A minibinder for a putative Campylobacter lipoprotein

The target is a putative lipoprotein from Campylobacter, possibly a single domain of it, with this sequence: MSIYKFSFKISILSAFATLFLGCFAYQPQHSSSVLFSFITPNLRISDAGFIHKYTNQTQIQIYNSGALVLNLKLAENICINGVCSDYQSFNIKYLRSTHYDEILDNIISKIPIYDGANLQKTNCGFEQNIANKMIKYEVCDNLVKFIDSKNMVKIIIRELQ

Its binding site lies mostly on strands, with a few loop residues, and faces two helices of a 63-residue minibinder. The starting binder is: SMLEKVKAGLQRLLGMVLEAMANEEDPEMKDGLMFLAMYTMDLIVDAEELIYEEREREARENQ

Co-folded model of the target and the binder:
């Protein structure tokens, strides 16, 4: 066997291994740098960090002076700094309301809440004023604002470029 | 930095306002405190955006 044929076979093996290892190790990931504010009576975070989107979960990592101050994971359940609960318990504690399970994921994903209730298009996105809940929700380009005045909740996310 | 000290002070103020709300029995005073809490939250967000802008400017100036 010539040295060139052996080297070619090794190169093909390496290419296949890379494809298979990449396929199994690779999860679809979209990452954004953000200014992230999640301010409620129970959680007072307003700092820079990252949002990582995977196929089956979203992870938010927020830092203050180099220290991780919020690690939020939305998956089958929701975990805040390693402490996990169901979405209803999270919503009651941190959003201070009995919202549907997916509301926080919808806000982070820049999509309408409450099945598009009172949705009005704007020049940069849309807004929803859900007056009976005292909720003002706005999506405009790289900015998301969710303001619940009844329960004193502000979620504000600005994607950084 | 000055802005980071301002943000920390606003976080402390928010904690004090929330505690005052928990101890207040007069509904009109509670409503006023709630407005102050929401306004303080707005200022915390504004402070963080200003801190980010300052850090970006300093990064460009040190190139």
């Amino acid at each position: 066997m010539s040295i060139y044929k052996f080297s070619f076979k090794i190169s093909i093996l390496s290419a296949f291994a890379t494809l298979f290892l990449g396929c199994f190790a690779y999860q679809p990931q979209h990452s954004s740098s953000v200014l992230f504010s999640f301010i409620t009576p129970n959680l007072r975070i307003s700092d820079a960090g990252f949002i990582h989107k995977y196929t089956n979960q979203t992870q938010i990592q927020i830092y203050n002076s180099g220290a991780l101050v919020l690690n939020l994971k939305l998956a089958e359940n929701i975990c805040i700094n390693g402490v996990c609960s169901d979405y209803q318990s999270f919503n009651i504690k941190y959003l201070r309301s009995t919202h549907y399970d997916e509301i926080l994921d919808n806000i982070i994903s820049k999509i309408p809440i409450y099945d598009g209730a009172n949705l009005q298009k704007t020049n940069c996105g849309f807004e929803q004023n859900i007056a009976n809940k005292m909720i003002k929700y706005e999506v405009c380009d790289n900015l998301v604002k969710f303001i619940d005045s009844k329960n004193m909740v502000k979620i504000i996310i600005r994607e950084l470029q | 930095s000055m802005l980071e000290k301002v943000k920390a002070g606003l976080q402390r103020l928010l904690g004090m306002v929330l505690e005052a709300m928990a101890n207040e029995e007069d509904p009109e005073m509670k409503d006023g405190l709630m407005f102050l809490a929401m306004y303080t939250m707005d200022l915390i967000v504004d402070a963080e955006e200003l801190i980010y802008e300052e850090r970006e400017r300093e990064a460009r100036e040190n190139q």

The target offers nonpolar side chains at Leu35, Ile39, Pro41, Met152, Ile156 and Leu160, and charged ones at Arg44, Asp47, Lys154 and Arg158. Every structure and binding verdict here comes from computational prediction, and none from measurement. All mutations are in the binder, and each candidate is built from and compared with the best design so far.

Is a candidate with p.Gln11Glu and p.Glu24Gln likely to gain or lose affinity for the target? It is predicted to lose a great deal. Binder Gln11, on the first helix, hydrogen-bonds with target Arg44, while binder Glu24 sits in a loop without lasting target contact. The candidate cannot be placed reliably on the target, so its contacts are unknown. Location makes position 11 the likelier cause, though this pair alone cannot establish that.

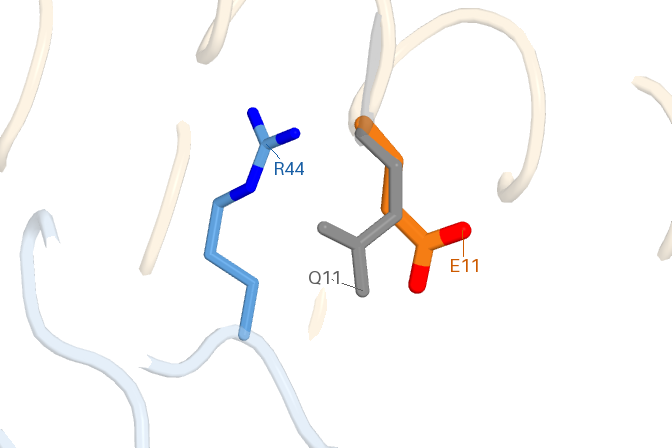
The p.Gln11Glu mutation is overlaid on the earlier pose near target Arg44, with the old side chain gray, the new one orange and target residues blue. Dashes in these pictures mark polar contacts in a single prediction; the description keeps to bonds found in a majority of the models.

Should p.Met34Ser be considered a downgrade from the best design so far? Yes, it is a large predicted downgrade. Met34, on the binder's second helix, rests against target Met152, and with serine no dependable complex emerges. Serine is short and polar, so the starting design may rely on the nonpolar surface that methionine supplies here.

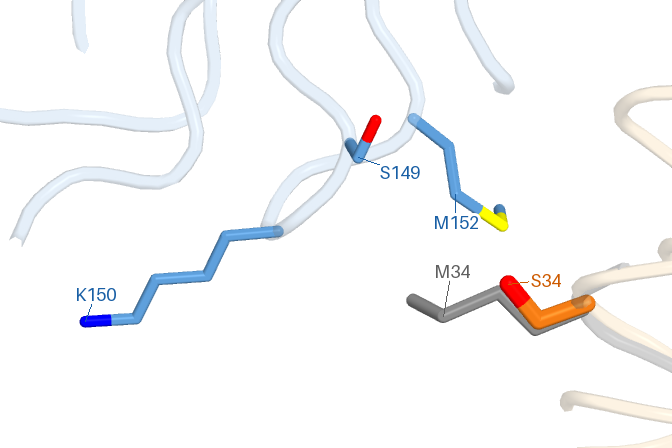
The p.Met34Ser mutation is overlaid on the earlier pose beside target Ser149, Lys150 and Met152.

Would p.Gln11Tyr with p.Glu49Trp strengthen the binder's grip? No, the modelled grip is far weaker. Bulky aromatics replace both the glutamine that hydrogen-bonds to target Arg44 and the second-helix glutamate that forms a salt bridge with target Arg158. Tryptophan cannot keep that charge pairing, but the new arrangement is uncertain and neither mutation can be blamed separately.

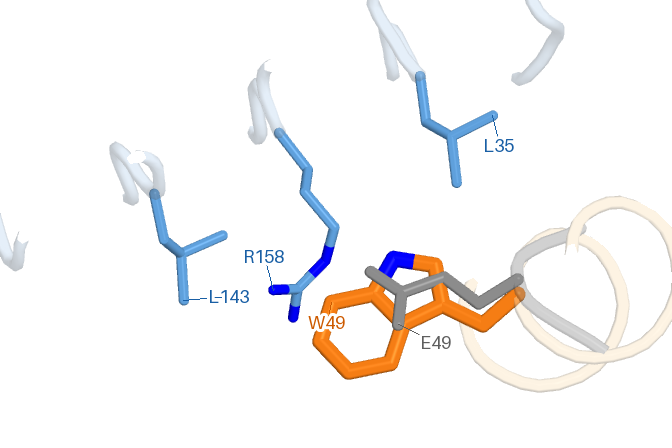
The p.Glu49Trp mutation is superimposed on the earlier pose with target Leu35, Leu143 and Arg158.

Does p.Gln11Glu alone reduce binding? Yes, it sharply reduces predicted binding and leaves the binder's placement unsettled. Glutamine's amide can donate a hydrogen bond to a backbone carbonyl, whereas charged glutamate cannot. That may be why an acid fails here despite the positive charge on target Arg44: the original bond is to that residue's backbone. The loss also needs no help from p.Glu24Gln.

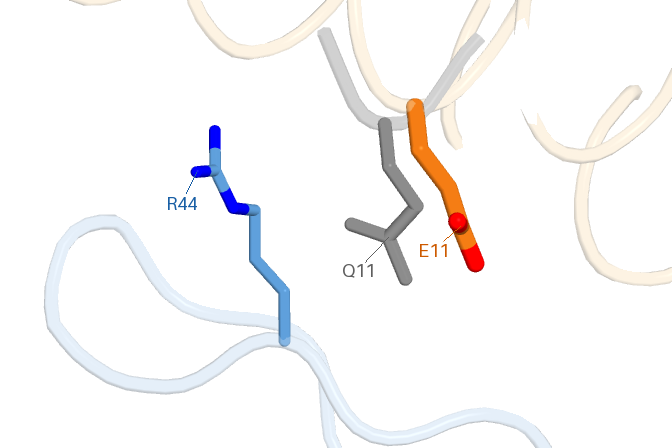
The p.Gln11Glu mutation is shown with target Arg44.

Does a candidate with p.Leu14Asp and p.Glu49Asp show enhanced affinity? No, its computed affinity is greatly diminished, and it has no trustworthy bound structure. Leu14 on the binder's first helix lies against target Arg44, and binder Glu49 pairs with target Arg158. Aspartate removes nonpolar surface at the first position and shortens the acid at the second, so either change could contribute.

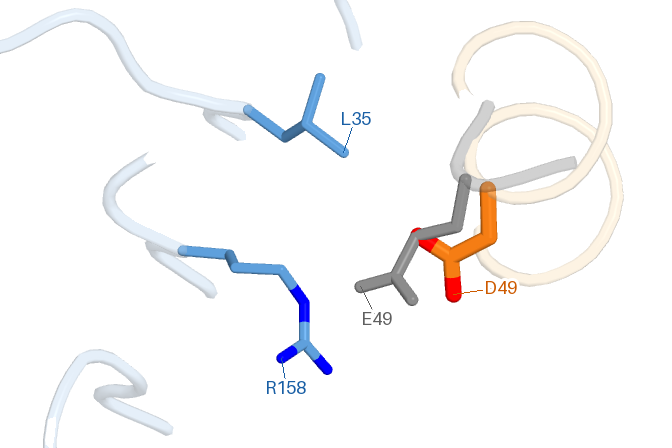
The p.Glu49Asp mutation is overlaid on the earlier pose near target Leu35 and Arg158.

What is the verdict on p.Lys7Tyr: tighter, looser or the same binding? Much looser, by prediction. Lys7 on the binder's first helix hydrogen-bonds to the backbone of target Ser46 and forms a salt bridge with target Asp47. Where tyrosine would sit is unresolved, but it lacks a positive charge, which plausibly leaves that aspartate without its partner.

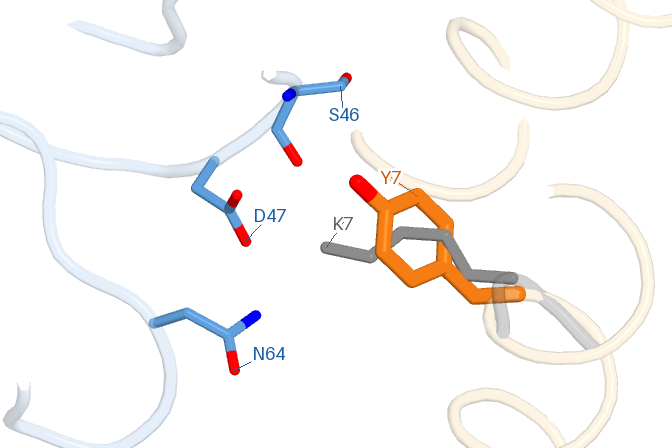
The p.Lys7Tyr mutation is superimposed on the earlier pose with target Ser46, Asp47 and Asn64.

Is the p.Asp42Leu candidate likely to gain or lose affinity? It is expected to lose heavily. Asp42, on the binder's second helix, forms a salt bridge with target Lys154. Leucine has a similar branched shape but no charge, suggesting that the charge is what matters, although the new complex is too uncertain to confirm it.

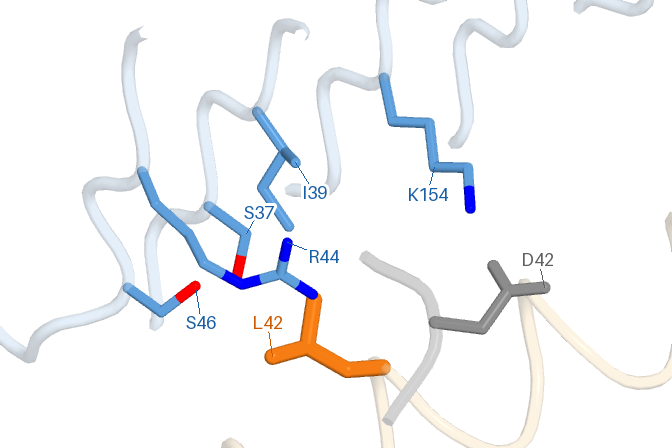
The p.Asp42Leu mutation is shown with target Ser37, Ile39, Arg44, Ser46 and Lys154.

Should p.Leu18Trp with p.Glu48Lys count as a downgrade? Yes, the prediction is a severe downgrade, with no clear docking position. Binder Leu18, on the first helix, touches target Pro41, and binder Glu48, on the second, lies against target Ser46 and Asp47. Lysine might be expected to suit that aspartate, while tryptophan might crowd the proline, but their effects cannot be separated.

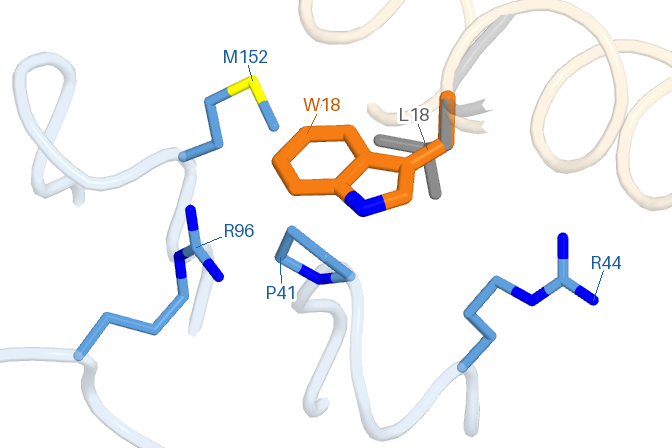
The p.Leu18Trp mutation is overlaid on the earlier pose among target Pro41, Arg44, Arg96 and Met152.

Would p.Met41Leu with p.Tyr52Trp strengthen the hold on the target? No, the predicted hold weakens greatly. Along the binder's second helix, Met41 nestles among target Ile39, Thr40, Met152 and Lys154, and Tyr52 covers target Leu35 and Leu160. Both replacements keep the general chemistry, so shape may matter at one or both positions. No reliable structure shows which.

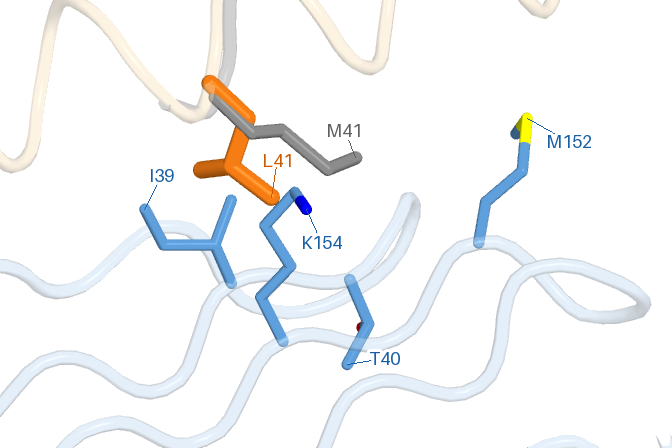
The p.Met41Leu mutation is overlaid on the earlier pose among target Ile39, Thr40, Met152 and Lys154.

Does p.Glu49Asp by itself reduce binding? Yes, computed binding falls steeply, and the bound arrangement becomes doubtful. Binder Glu49 both lies along target Arg158 and pairs with its charge. Aspartate keeps the charge but is one methylene shorter, so reach is probably important. This mutation could by itself account for the earlier loss alongside p.Leu14Asp.

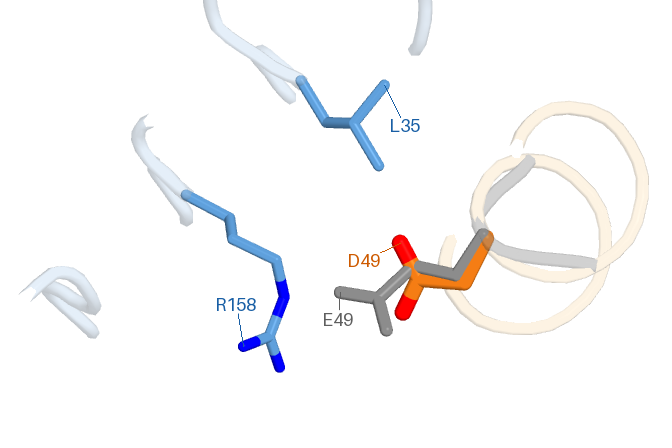
The p.Glu49Asp mutation is superimposed on the earlier pose with target Leu35 and Arg158.

Does p.Met38Glu enhance affinity over the best design so far? No, predicted affinity is much diminished. Met38 on the binder's second helix contacts target Ser149, Met152 and Lys154, whereas glutamate's contacts cannot be assigned. The cost of partly burying a charge beside the target methionine may outweigh any attraction to the lysine.

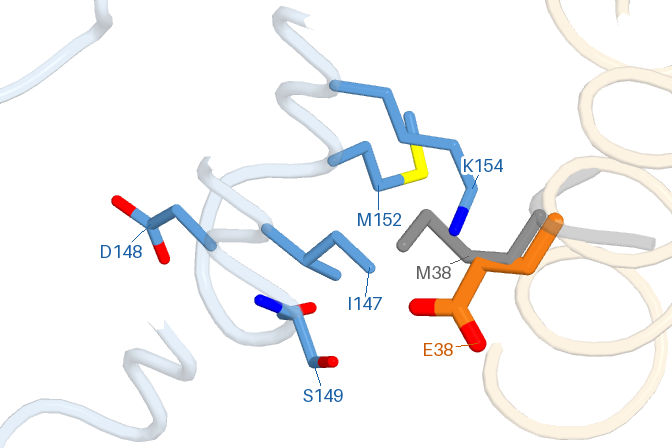
The p.Met38Glu mutation is overlaid on the earlier pose near target Ile147, Asp148, Ser149, Met152 and Lys154.

Is binding tighter, looser or the same with p.Gln11Glu and p.Ile44Leu? It is modelled as far looser, with no settled complex. Binder Ile44, on the second helix, meets target Ile39, and leucine would branch differently there. Because p.Gln11Glu, opposite target Arg44, is already damaging alone, little can be learned about the leucine. The starting sequence remains the best design so far.

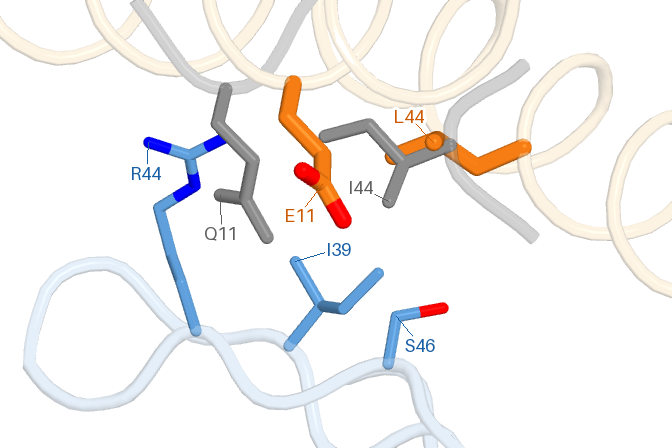
The p.Gln11Glu and p.Ile44Leu mutations are shown with target Ile39, Arg44 and Ser46.

Is the p.Met21His candidate likely to gain or lose affinity? It is predicted to gain a great deal, and it becomes the best design so far. Histidine on the first helix leans on target Met152, just as methionine does. Binder Leu18 now reaches that residue too, while binder Gln11 loses the hydrogen bond from its own backbone to target Arg44, and binder Met41 leaves target Thr40. The ring may let the helix settle better, but these contacts do not clearly explain so large a gain.

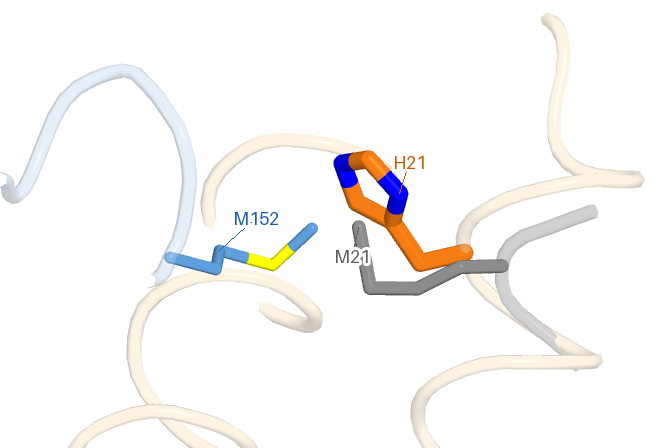
The p.Met21His mutation is shown beside target Met152.

Should adding p.Glu48Leu be considered a downgrade? No, it is a large predicted upgrade and is carried forward with p.Met21His. Binder Glu48 holds a negative charge close to target Asp47. Leucine keeps the contacts with target Ser46 and Asp47 and adds one with target Leu35. The gain probably reflects both relief from repulsion and better nonpolar packing.

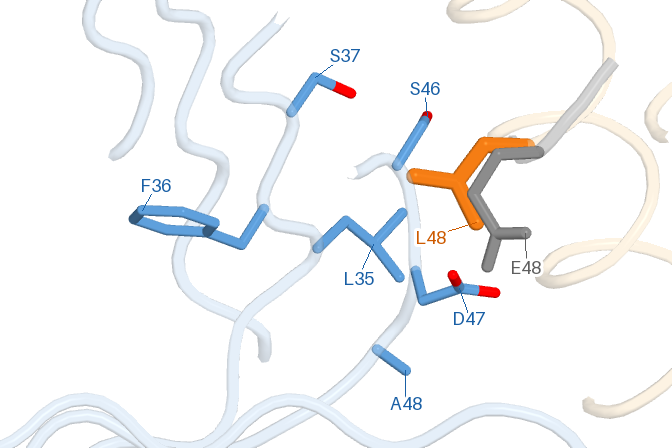
The p.Glu48Leu mutation is shown with target Leu35, Phe36, Ser37, Ser46, Asp47 and Ala48.

Would p.Val45Ile with p.Tyr52Lys strengthen the grip? No, the computed grip is much weaker, and both are dropped. On the binder's second helix, Val45 meets target Ile156, and Tyr52 lies over target Leu35 and Leu160. Isoleucine may overfill its space, or lysine may be a poor cover for the leucines. With the changes paired and the placement unreliable, the cause stays open.

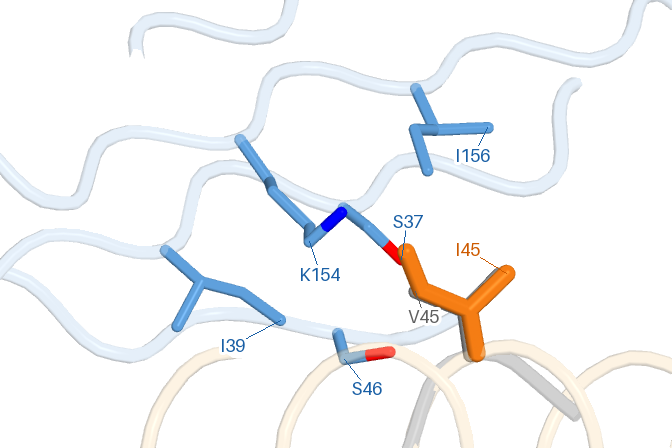
The p.Val45Ile mutation is overlaid on the earlier pose with target Ser37, Ile39, Ser46, Lys154 and Ile156.

Does p.Leu18Tyr reduce binding? No, predicted binding roughly holds. Tyrosine keeps leucine's contacts with target Pro41 and Met152, extends to target Thr40 and Arg44, and hydrogen-bonds to the backbone of target Met152. The extra contacts bring no clear benefit, perhaps because burying the hydroxyl has its own cost. The binder keeps Leu18.

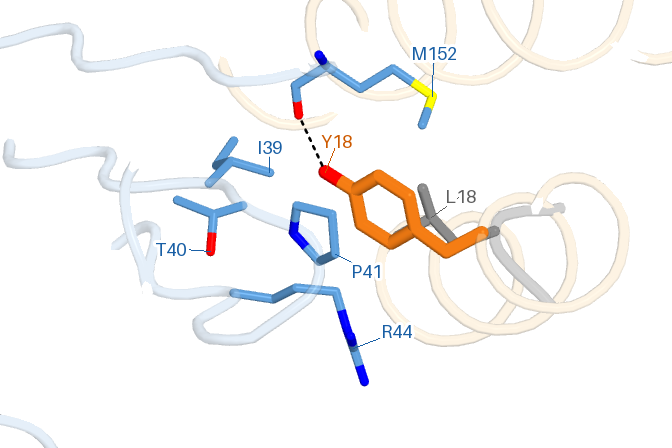
The p.Leu18Tyr mutation is shown among target Ile39, Thr40, Pro41, Arg44 and Met152.

Does a candidate with p.Gln11Phe and p.Met34Ser show enhanced affinity? Yes, its predicted affinity is enhanced, and both mutations are kept. Binder Phe11 trades a hydrogen bond to the target backbone for ring packing along target Arg44, Ile45 and Ser46, while binder Ser34 still touches target Met152. Binder Leu14 loses contact with target Arg44, as does binder Met38 with target Lys154. The ring is a plausible source of the gain, since p.Met34Ser badly hurts the starting design. However, neither mutation is tested alone with binder His21 and Leu48 present, and serine may behave differently in this setting.

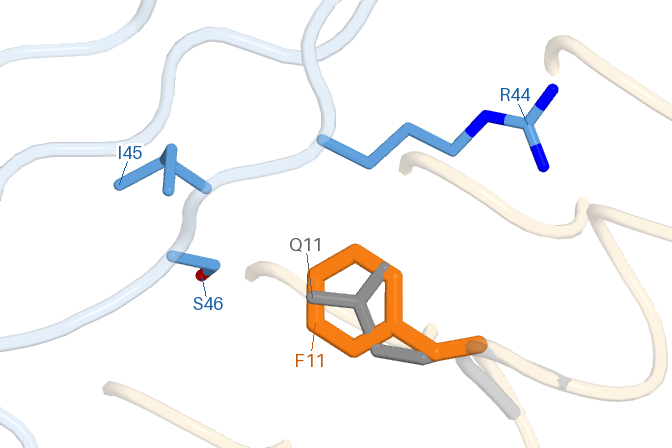
The p.Gln11Phe mutation is shown with target Arg44, Ile45 and Ser46.

What is the verdict on p.Gly15Ala: tighter, looser or the same? Modelled binding is about the same, so glycine stays. Either residue at this first-helix position only grazes target Arg44. Alanine generally favors helices, but its methyl group appears to add little to the interface.

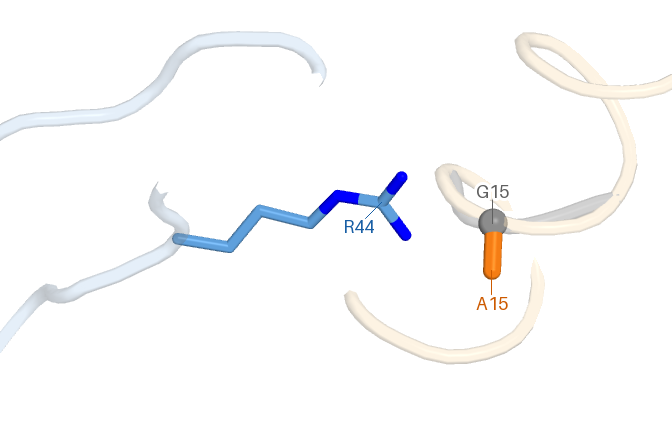
The p.Gly15Ala mutation is shown near target Arg44.

The best design overall carries p.Gln11Phe, p.Met21His, p.Met34Ser and p.Glu48Leu. It has a confidently modelled interface and is predicted to bind far better than the start. Its sequence is: SMLEKVKAGLFRLLGMVLEAHANEEDPEMKDGLSFLAMYTMDLIVDALELIYEEREREARENQ

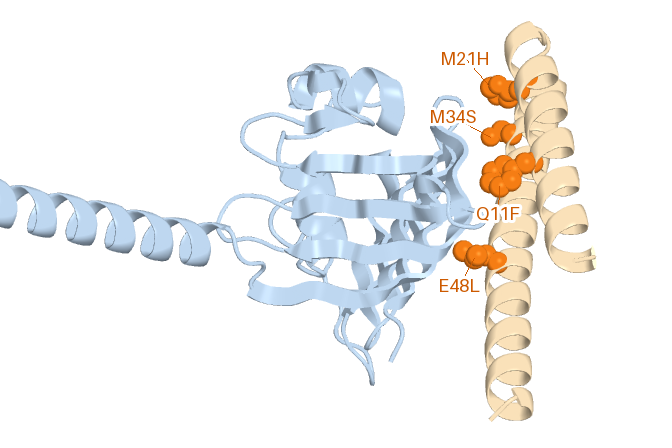
The whole final complex shows the target in pale blue and the binder in pale orange, with side chains that differ from the start as orange spheres.

Against this target, the predictions favor a largely nonpolar face supported by matched charges. Binder Lys7 pairs with target Asp47, binder Asp42 with target Lys154, and binder Glu49 with target Arg158, where glutamate's full length seems necessary. They favor leucine at binder position 48, between target Leu35 and Asp47, and histidine at binder position 21, against target Met152. Phenylalanine at binder position 11 is favored together with serine at 34, and position 18 accepts leucine or tyrosine. Binder Met38, Met41, Ile44, Val45 and Tyr52 supply the remaining packing, although only Met38 among them is tested alone.

The predictions disfavor glutamate at binder positions 11, 38 and 48, aspartate at 49, and the uncharged replacements tried at 7 and 42. They also advise against serine at binder position 34 without the other retained changes.